# Interface substitutions in a minibinder against a HEAT repeat domain-containing protein

Target sequence: MRIYFQNASIPTRAANRLKYRLSLKESQARQVTSEVFGYRDWTDLHGELGSKAASALDEACDSATLTERRVYQVSQLLASSVDLHGESADDLVRWWQPSAAHAHEECGDPTETPFAGSKEDLSFQEALSTLAHAVHRPVGHFEQALMTGIHRTENESSLRFVESIADELLSGNRNREPEVARHLLEALASRGLPRSILNLATSLTLGDGGPKDEKRATDLLEQLAESASTPDDLKRIAESRLGTA

Starting binder sequence: PSAAEKQELKLEAEKAIAQLFAVIRKMMRKQIDRQYSSEKIKAEKRKDLYKNARIFEAVLVEQVNKIIDAMQ

Predicted complex (target, then binder):
């Protein structure tokens, strides 16, 4: 069941999320994402942008329609050549939510009415810049303060929360800030969070959010594969990445 | 800066940090609402979000206050 988009925003976000989850090359992530949306490939998807009225996204679907859409997407993911490293395709699609809306684009969400004063939808980077301006310090001081805060946080639930922030900044549609995400990932990985170590290794391999460093990425993948505390699914991804290097 | 100027900066920083965490809460609430369909589950996840955001906001305020206190 093909999904029609007005622009590449949602497909690009979906490909980026899949890329980081499964540690794929960008071209492979785009190919699988295109097939999941009912297209032959990325070029076919791009050629259809704006060709028809945009499909209702997941938040605007009733539960029966959403269930049918998810069944199709799971089926397409299974039919693809991508290695799921033992993950359930159903669980992956449920987490991935490739056809979920960006809140501002999908249905005129009434919570987006202009109630607040000036710049209601500040980006994360804009909010950091506001803080830097307020105290007459460079933005980088506050990125460092965030990193120091991560190092001092003893609450595991709070660390997982920060990990989810980094994930959204790295792969989120509207809030993608890969440079900030790289800094957060450095701190999170130093705390030993396995998903953050994997994401940092991918960021270093691709040069996303900072310089490439393939040697360091390899070292991080070896750390994941060798640690007894690494979840089995992440060990398999790390081992797969190391085998194809 | 004087002690009085440092206190004024801390108040301004706290306001800006509150704005940063308003952005974070909005961002993460939208992610929760997108990921889950059950209103019961969404409410539970939002509660966890607000709790954890408050904890981390306090940590950031502490770190920024140290930056201000170290100013010459």
């Amino acid at each position: 069941m093909r999904i029609y988009f007005q622009n590449a925003s949602i497909p690009t976000r979906a490909a980026n999320r899949l890329k980081y989850r499964l540690s794929l090359k960008e071209s492979q992530a785009r190919q699988v994402t295109s097939e999941v949306f009912g297209y032959r490939d990325w070029t076919d998807l791009h050629g259809e942008l704006g060709s028809k009225a945009a499909s209702a996204l997941d938040e605007a679907c009733d539960s029966a329609t959403l269930t049918e859409r998810r069944v199709y997407q799971v089926s397409q993911l299974l039919a693809s050549s991508v290695d799921l490293h033992g993950e359930s395709a159903d669980d992956l699609v449920r987490w991935w939510q490739p056809s979920a809306a960006h809140a501002h684009e999908e249905c005129g969400d009434p919570t987006e009415t202009p109630f607040a004063g000036s710049k209601e939808d500040l980006s994360f980077q804009e909010a950091l810049s506001t803080l830097a301006h307020a105290v007459h310090r460079p933005v980088g001081h506050f990125e460092q303060a965030l990193m120091t805060g991560i190092h001092r946080t003893e609450n595991e639930s709070s660390l997982r929360f920060v990990e989810s922030i980094a994930d959204e900044l790295l792969s989120g549609n509207r809030n993608r800030e890969p440079e900030v995400a790289r800094h957060l990932l450095e701190a999170l990985a130093s705390r030993g969070l396995p998903r953050s170590i994997l994401n940092l290794a991918t960021s270093l391999t691709l040069g996303d959010g900072g310089p490439k460093d393939e040697k360091r990425a390899t070292d991080l993948l070896e750390q994941l594969a060798e640690s007894a505390s690494t979840p089995d699914d992440l060990k398999r991804i790390a081992e797969s990445r190391l085998g194809t290097a | 800066p004087s002690a009085a100027e440092k206190q004024e900066l801390k108040l301004e920083a706290e306001k800006a940090i509150a704005q940063l965490f308003a952005v974070i809460r909005k961002m993460m609430r939208k992610q929760i609402d997108r990921q889950y369909s059950s209103e019961k589950i969404k409410a539970e996840k939002r509660k966890d979000l607000y709790k954890n955001a408050r904890i981390f906001e306090a940590v950031l305020v502490e770190q920024v206050n140290k930056i201000i206190d170290a100013m010459q």

The target is a HEAT repeat domain-containing protein, or one domain of it, and the 72-residue binder meets its largely helical site with two helices. Binder helix 1 runs across target Leu131, Phe124 and Ile165 toward the acidic Asp121 and Glu168. Binder helix 2 lies along target Phe161, Gly149, Leu146, Ala145 and Phe142. All structures and binding outcomes described here are predicted, and none is measured.

Each trial makes one or more substitutions in the incumbent, the best binder up to that point.

## Helix 2 and the margins of helix 1

In trial 1, when glutamine 63 to phenylalanine is introduced into the starting design, predicted binding is weakened. Binder Gln63 rests against target Ala145 and Thr148, whereas the phenylalanine keeps only Ala145. A flexible polar side chain may suit the surface around the threonine better than a rigid ring, although contacts also change elsewhere. Gln63 is retained.

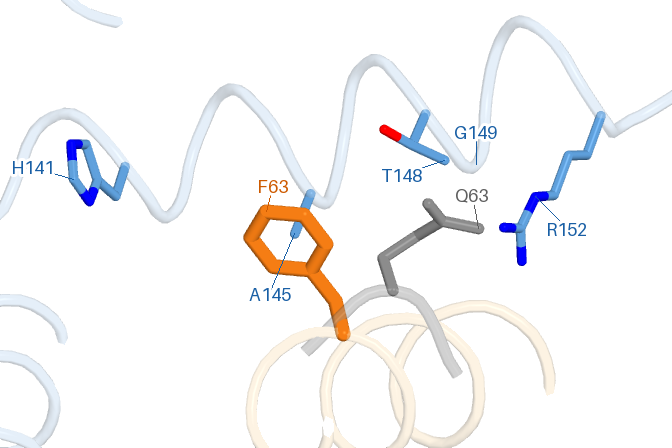
Glutamine 63 to phenylalanine near target Ala145 and Thr148, with the old side chain in gray, the new one in orange and target residues in blue. Dashes in these pictures mark polar contacts in a single prediction; the text counts only contacts that most of the models share.

In trial 2, computed binding for the arginine 34 to leucine variant seems level with the incumbent. Binder Arg34 forms a salt bridge with target Glu168 and a backbone hydrogen bond to target Gln97; leucine loses both and only grazes target Ala101. Binder Gln31 picks up a hydrogen bond to the same glutamate, which may offset the loss. The substitution is not kept.

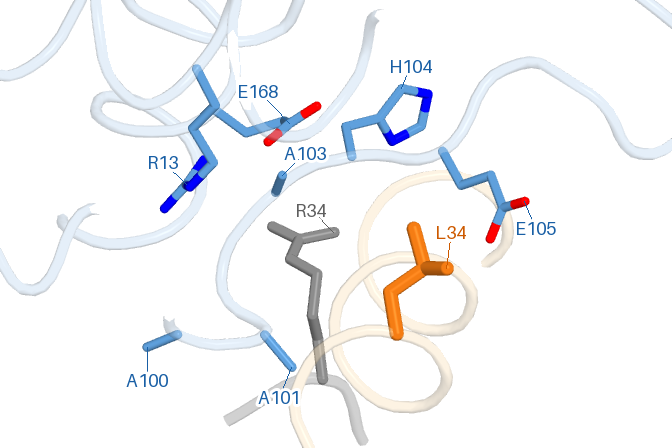
Arginine 34 to leucine, with target residues including Ala101 and Glu168.

In trial 3, the binder carrying valine 23 to histidine and isoleucine 67 to phenylalanine is computed to bind far less favorably than the incumbent. Beforehand, binder Val23 contacts target Leu122 and binder Ile67 contacts target Phe142. The variant cannot be placed reliably on the target, so its contacts are unknown. Either ring could crowd a surface suited to a smaller aliphatic group, but their effects cannot be separated, and both are discarded.

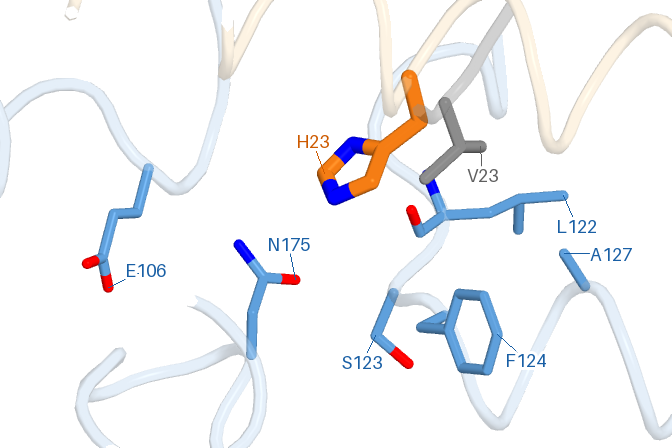
Valine 23 to histidine, with target Leu122, Phe124 and Ala127.

In trial 4, glutamate 12 to alanine together with asparagine 65 to phenylalanine is predicted to make a tighter binder. Binder position 12 only brushes target Ala134 before and after, and position 65 has no consistent partner in either form. Binder Gln19 gains a contact with target Leu122, but the contacts at the substituted positions do not explain the result. Both substitutions enter the incumbent, with neither credited individually.

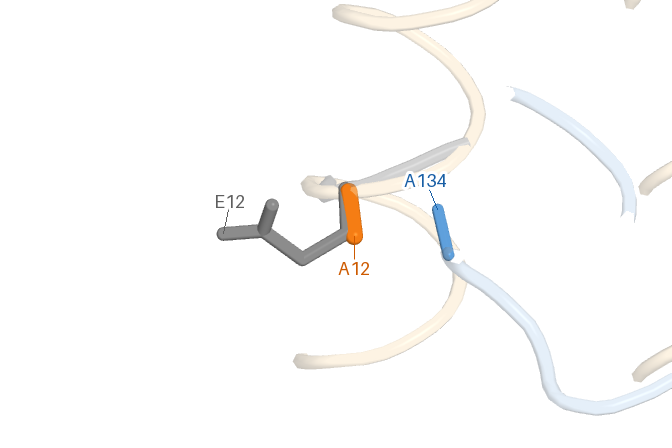
Glutamate 12 to alanine beside target Ala134, with the old binder superposed on the new pose.

## Helix 1 and the acidic patch

Trial 5 combines alanine 12 to leucine with arginine 29 to tyrosine, and the modelled effect is a looser hold. Binder Leu12 remains marginal to target Ala134, while position 29 trades a glancing approach to target Glu112 for packing against target Ser88. The binder shifts, gaining some helix 1 contacts while its Asn52 loses a hydrogen bond to target Ser157 and its Phe56 leaves target Leu146. These losses may outweigh the gains, though either substitution could be responsible. Neither is kept.

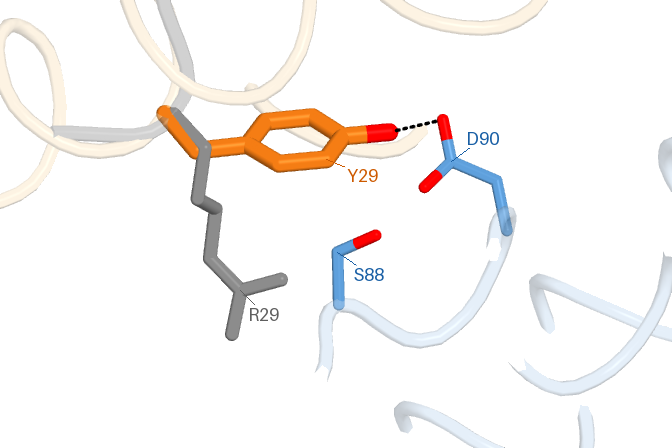
Arginine 29 to tyrosine near target Ser88 and Asp90, with the old binder superposed on the new pose.

In trial 6, introducing methionine 28 to lysine weakens predicted binding. Binder Met28 lies against target Ser164, Ile165 and Glu168, and lysine replaces this packing with a hydrogen bond to the serine. Despite the acidic residue nearby, no salt bridge forms, so the charged group probably fails to repay the lost nonpolar contact. Met28 stays.

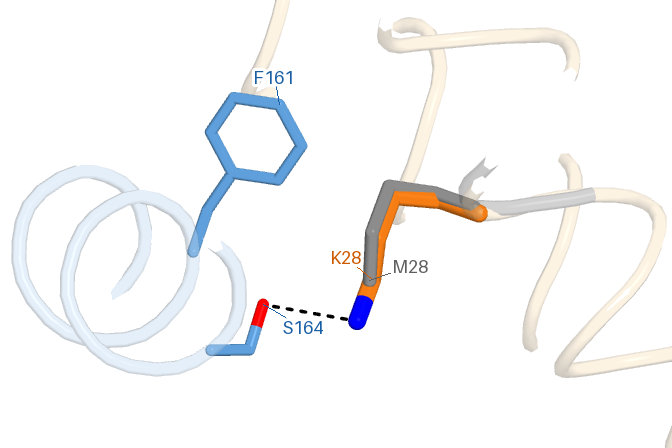
Methionine 28 to lysine near target Phe161 and Ser164, with the old binder superposed on the new pose.

In trial 7, predicted binding strength for the glutamine 31 to arginine variant is higher than for the incumbent. Binder Gln31 scarcely reaches target Glu168, whereas arginine lies against both Asp167 and Glu168 and forms a salt bridge with each. Its long side chain and broad, positively charged guanidinium group appear well matched to these adjacent carboxylates. Arg31 is carried forward.

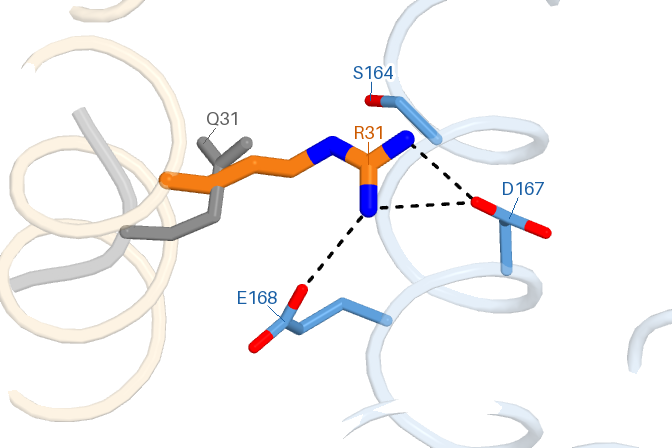
Glutamine 31 to arginine, with target Ser164, Asp167 and Glu168.

In trial 8, the binder carrying arginine 31 to lysine is computed to bind less favorably than the incumbent. Lysine keeps the salt bridge to target Asp167 and adds a hydrogen bond to the backbone of target Ser164, but it touches target Glu168 without pairing with its charge. Positive charge alone therefore seems insufficient, perhaps because a compact ammonium group spans neighboring acids less readily. Arg31 remains.

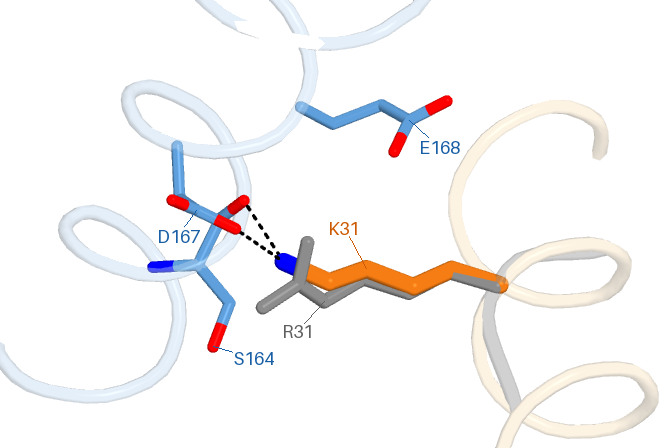
Arginine 31 to lysine near target Ser164, Asp167 and Glu168, with the old binder superposed on the new pose.

## The hydrophobic center and its borders

In trial 9, leucine 60 to phenylalanine is expected to make a far tighter binder than the incumbent. Binder Leu60 contacts target Ala145 and Leu146; phenylalanine keeps both and also reaches target Leu131. The pose shifts, bringing binder Ile55 against target Asn155 and Ser158 and giving binder Asn52 a backbone hydrogen bond to that serine, while binder Leu9 leaves target Val135. The larger ring plausibly fills nonpolar space that leucine leaves open. Phe60 joins the incumbent.

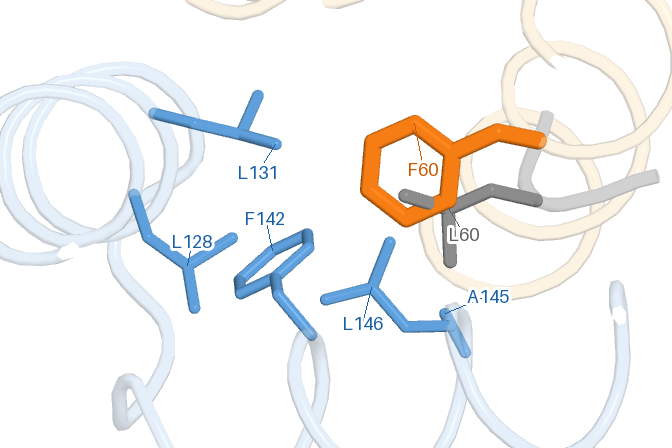
Leucine 60 to phenylalanine, with target residues including Leu131, Ala145 and Leu146.

Trial 10 changes arginine 29 to leucine, and the modelled hold is neither tighter nor looser. Neither side chain engages the target consistently in this pose, which probably explains why removing the charge matters so little. The incumbent is unchanged.

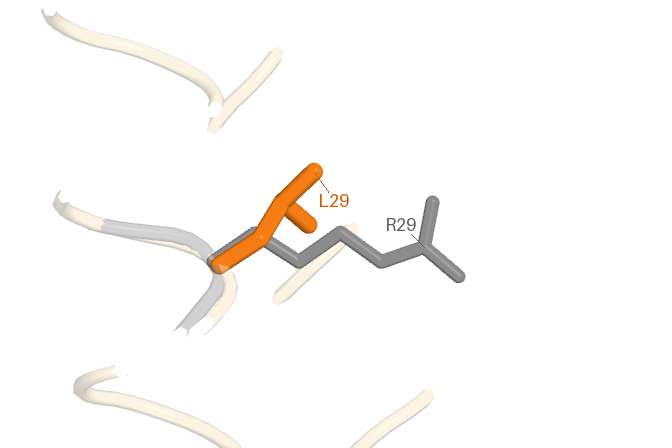
Arginine 29 to leucine, with the old binder superposed on the new pose and no target residue near enough to draw.

In trial 11, when arginine 46 to leucine and asparagine 52 to phenylalanine are introduced, predicted binding is essentially unchanged. Binder position 46 makes no lasting contact either way. Binder Phe52 preserves the asparagine's packing against target Ser157, Ser158 and Phe161 and its backbone hydrogen bond, but gives up the side-chain hydrogen bonds, and the pose shifts. Added nonpolar surface may compensate for those bonds. The pair is not adopted.

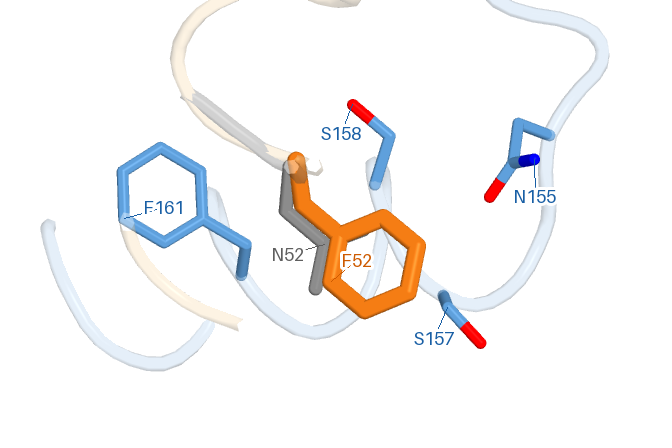
Asparagine 52 to phenylalanine near target Ser157, Ser158 and Phe161, with the old binder superposed on the new pose.

In trial 12, computed binding for the variant with isoleucine 24 to threonine and isoleucine 55 to valine seems level with the incumbent. Binder position 24 keeps target Ile165 but loses Phe124 and Phe161, while binder position 55 keeps target Ser158 but loses Asn155. Smaller side chains naturally reach less of the surface, but the contacts do not reveal why this is tolerated. Both isoleucines stay.

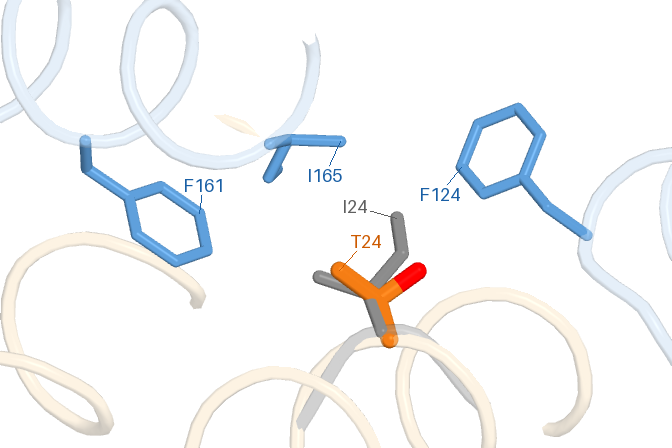
Isoleucine 24 to threonine near target Phe124, Phe161 and Ile165, with the old binder superposed on the new pose.

In trial 13, the binder carrying arginine 34 to leucine and phenylalanine 60 to valine is computed to bind much less favorably than the incumbent. Binder Leu34 gives up the salt bridge with target Glu168. Binder Val60 retains target Leu146 but loses Leu131 and Ala145, and the pose shifts. Because the position 34 substitution alone is neutral in trial 2, underfilling at position 60 is the likelier cause, although that comparison involves an earlier incumbent. Both are rejected.

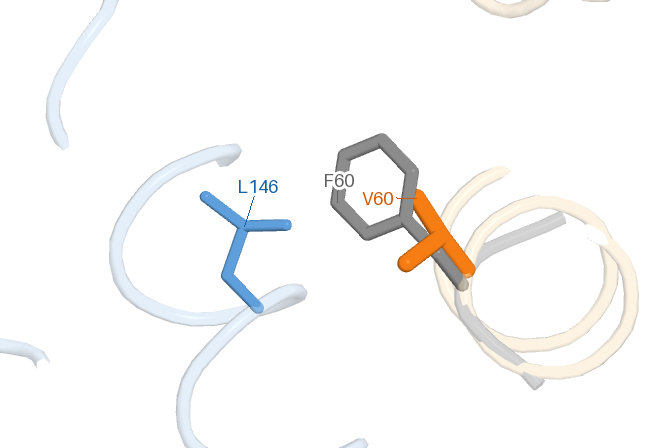
Phenylalanine 60 to valine beside target Leu146, with the old binder superposed on the new pose.

## The outer rim

In trial 14, arginine 54 to asparagine is predicted to make the binder neither tighter nor looser. Neither residue has a stable target partner, and the accompanying loss of contact between binder Leu49 and target Phe161 carries no evident cost. Arg54 is retained.

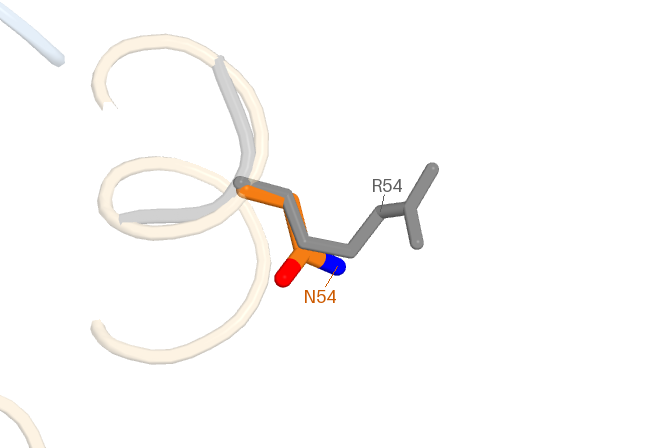
Arginine 54 to asparagine, with the old binder superposed on the new pose and no target residue near enough to draw.

Trial 15 changes tyrosine 50 to threonine, with no appreciable effect on the modelled hold. Binder Tyr50 leans on target His85, a contact the shorter threonine does not maintain. This interaction with a target loop apparently contributes little. The incumbent stands.

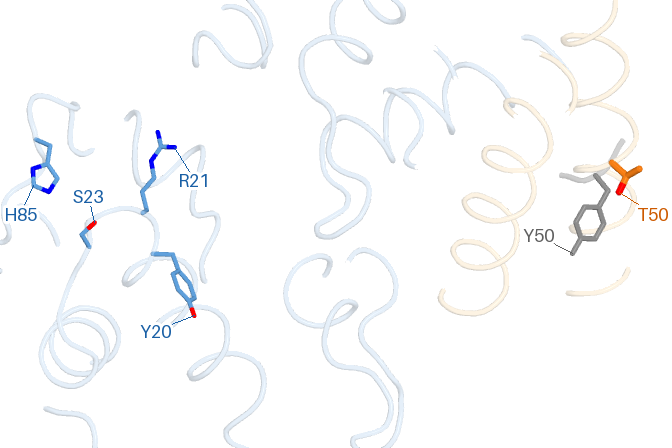
Tyrosine 50 to threonine, with target residues including Arg21 and His85.

In trial 16, introducing alanine 18 to threonine and arginine 54 to histidine leaves predicted binding about the same. Neither original residue is in regular contact with the target, whereas binder Thr18 meets target Phe115 and binder His54 meets target Asp91. These peripheral gains may be small, or balanced by the loss of a hydrogen bond from binder Asn52 to the backbone of target Ser158. Neither substitution is kept.

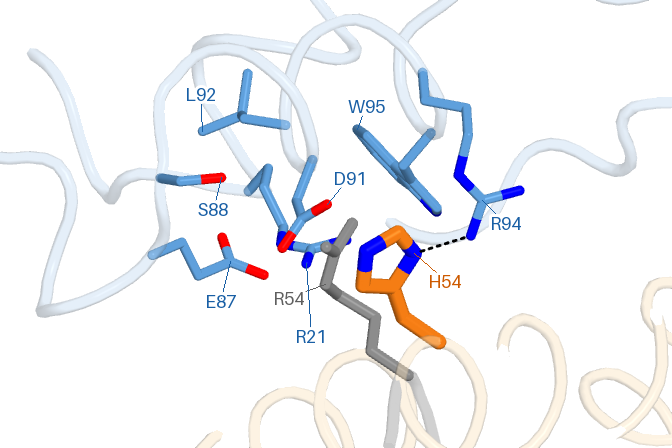
Arginine 54 to histidine, with target residues including Glu87, Asp91 and Arg94.

## The complete interface

The best design overall is the incumbent from trial 9, which is predicted to bind far better than the start and has a confidently modelled interface. It carries glutamate 12 to alanine, glutamine 31 to arginine, leucine 60 to phenylalanine and asparagine 65 to phenylalanine.

Final binder sequence: PSAAEKQELKLAAEKAIAQLFAVIRKMMRKRIDRQYSSEKIKAEKRKDLYKNARIFEAVFVEQVFKIIDAMQ

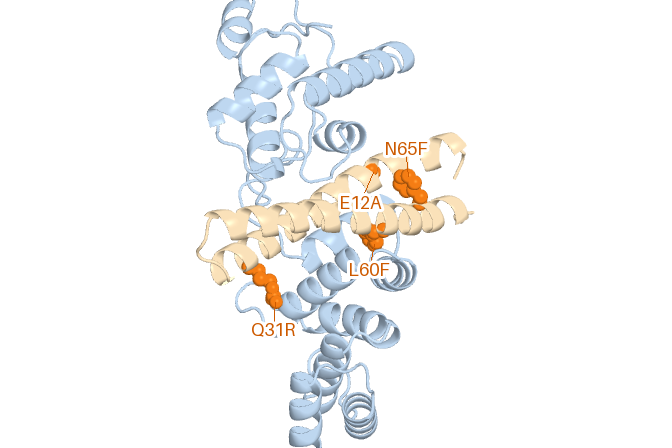
The final complex, with the target in pale blue, the binder in pale orange and side chains that differ from the start as orange spheres.

The predictions favor a well-filled hydrophobic center with complementary charge at its edge. Of the residues tried, binder position 60 does best with phenylalanine, spanning target Leu131, Ala145 and Leu146, and position 31 with arginine, pairing with target Asp167 and Glu168. Methionine is preferred to lysine at binder position 28, and glutamine to phenylalanine at 63. Binder Ala16, Ile17, Leu20, Met27 and Phe56 supply further nonpolar packing but are untested, and Ala12 and Phe65 are supported only as a pair.

The predictions disfavor lysine in place of binder Arg31 and, probably, a small side chain at 60. They also argue against combining His23 with Phe67, or Leu12 with Tyr29, in the binder. The substitutions tried at rim positions 18, 50 and 54 make little predicted difference, so the favored priorities are filling the space beside target Leu131 and engaging the target's adjacent Asp167 and Glu168 together.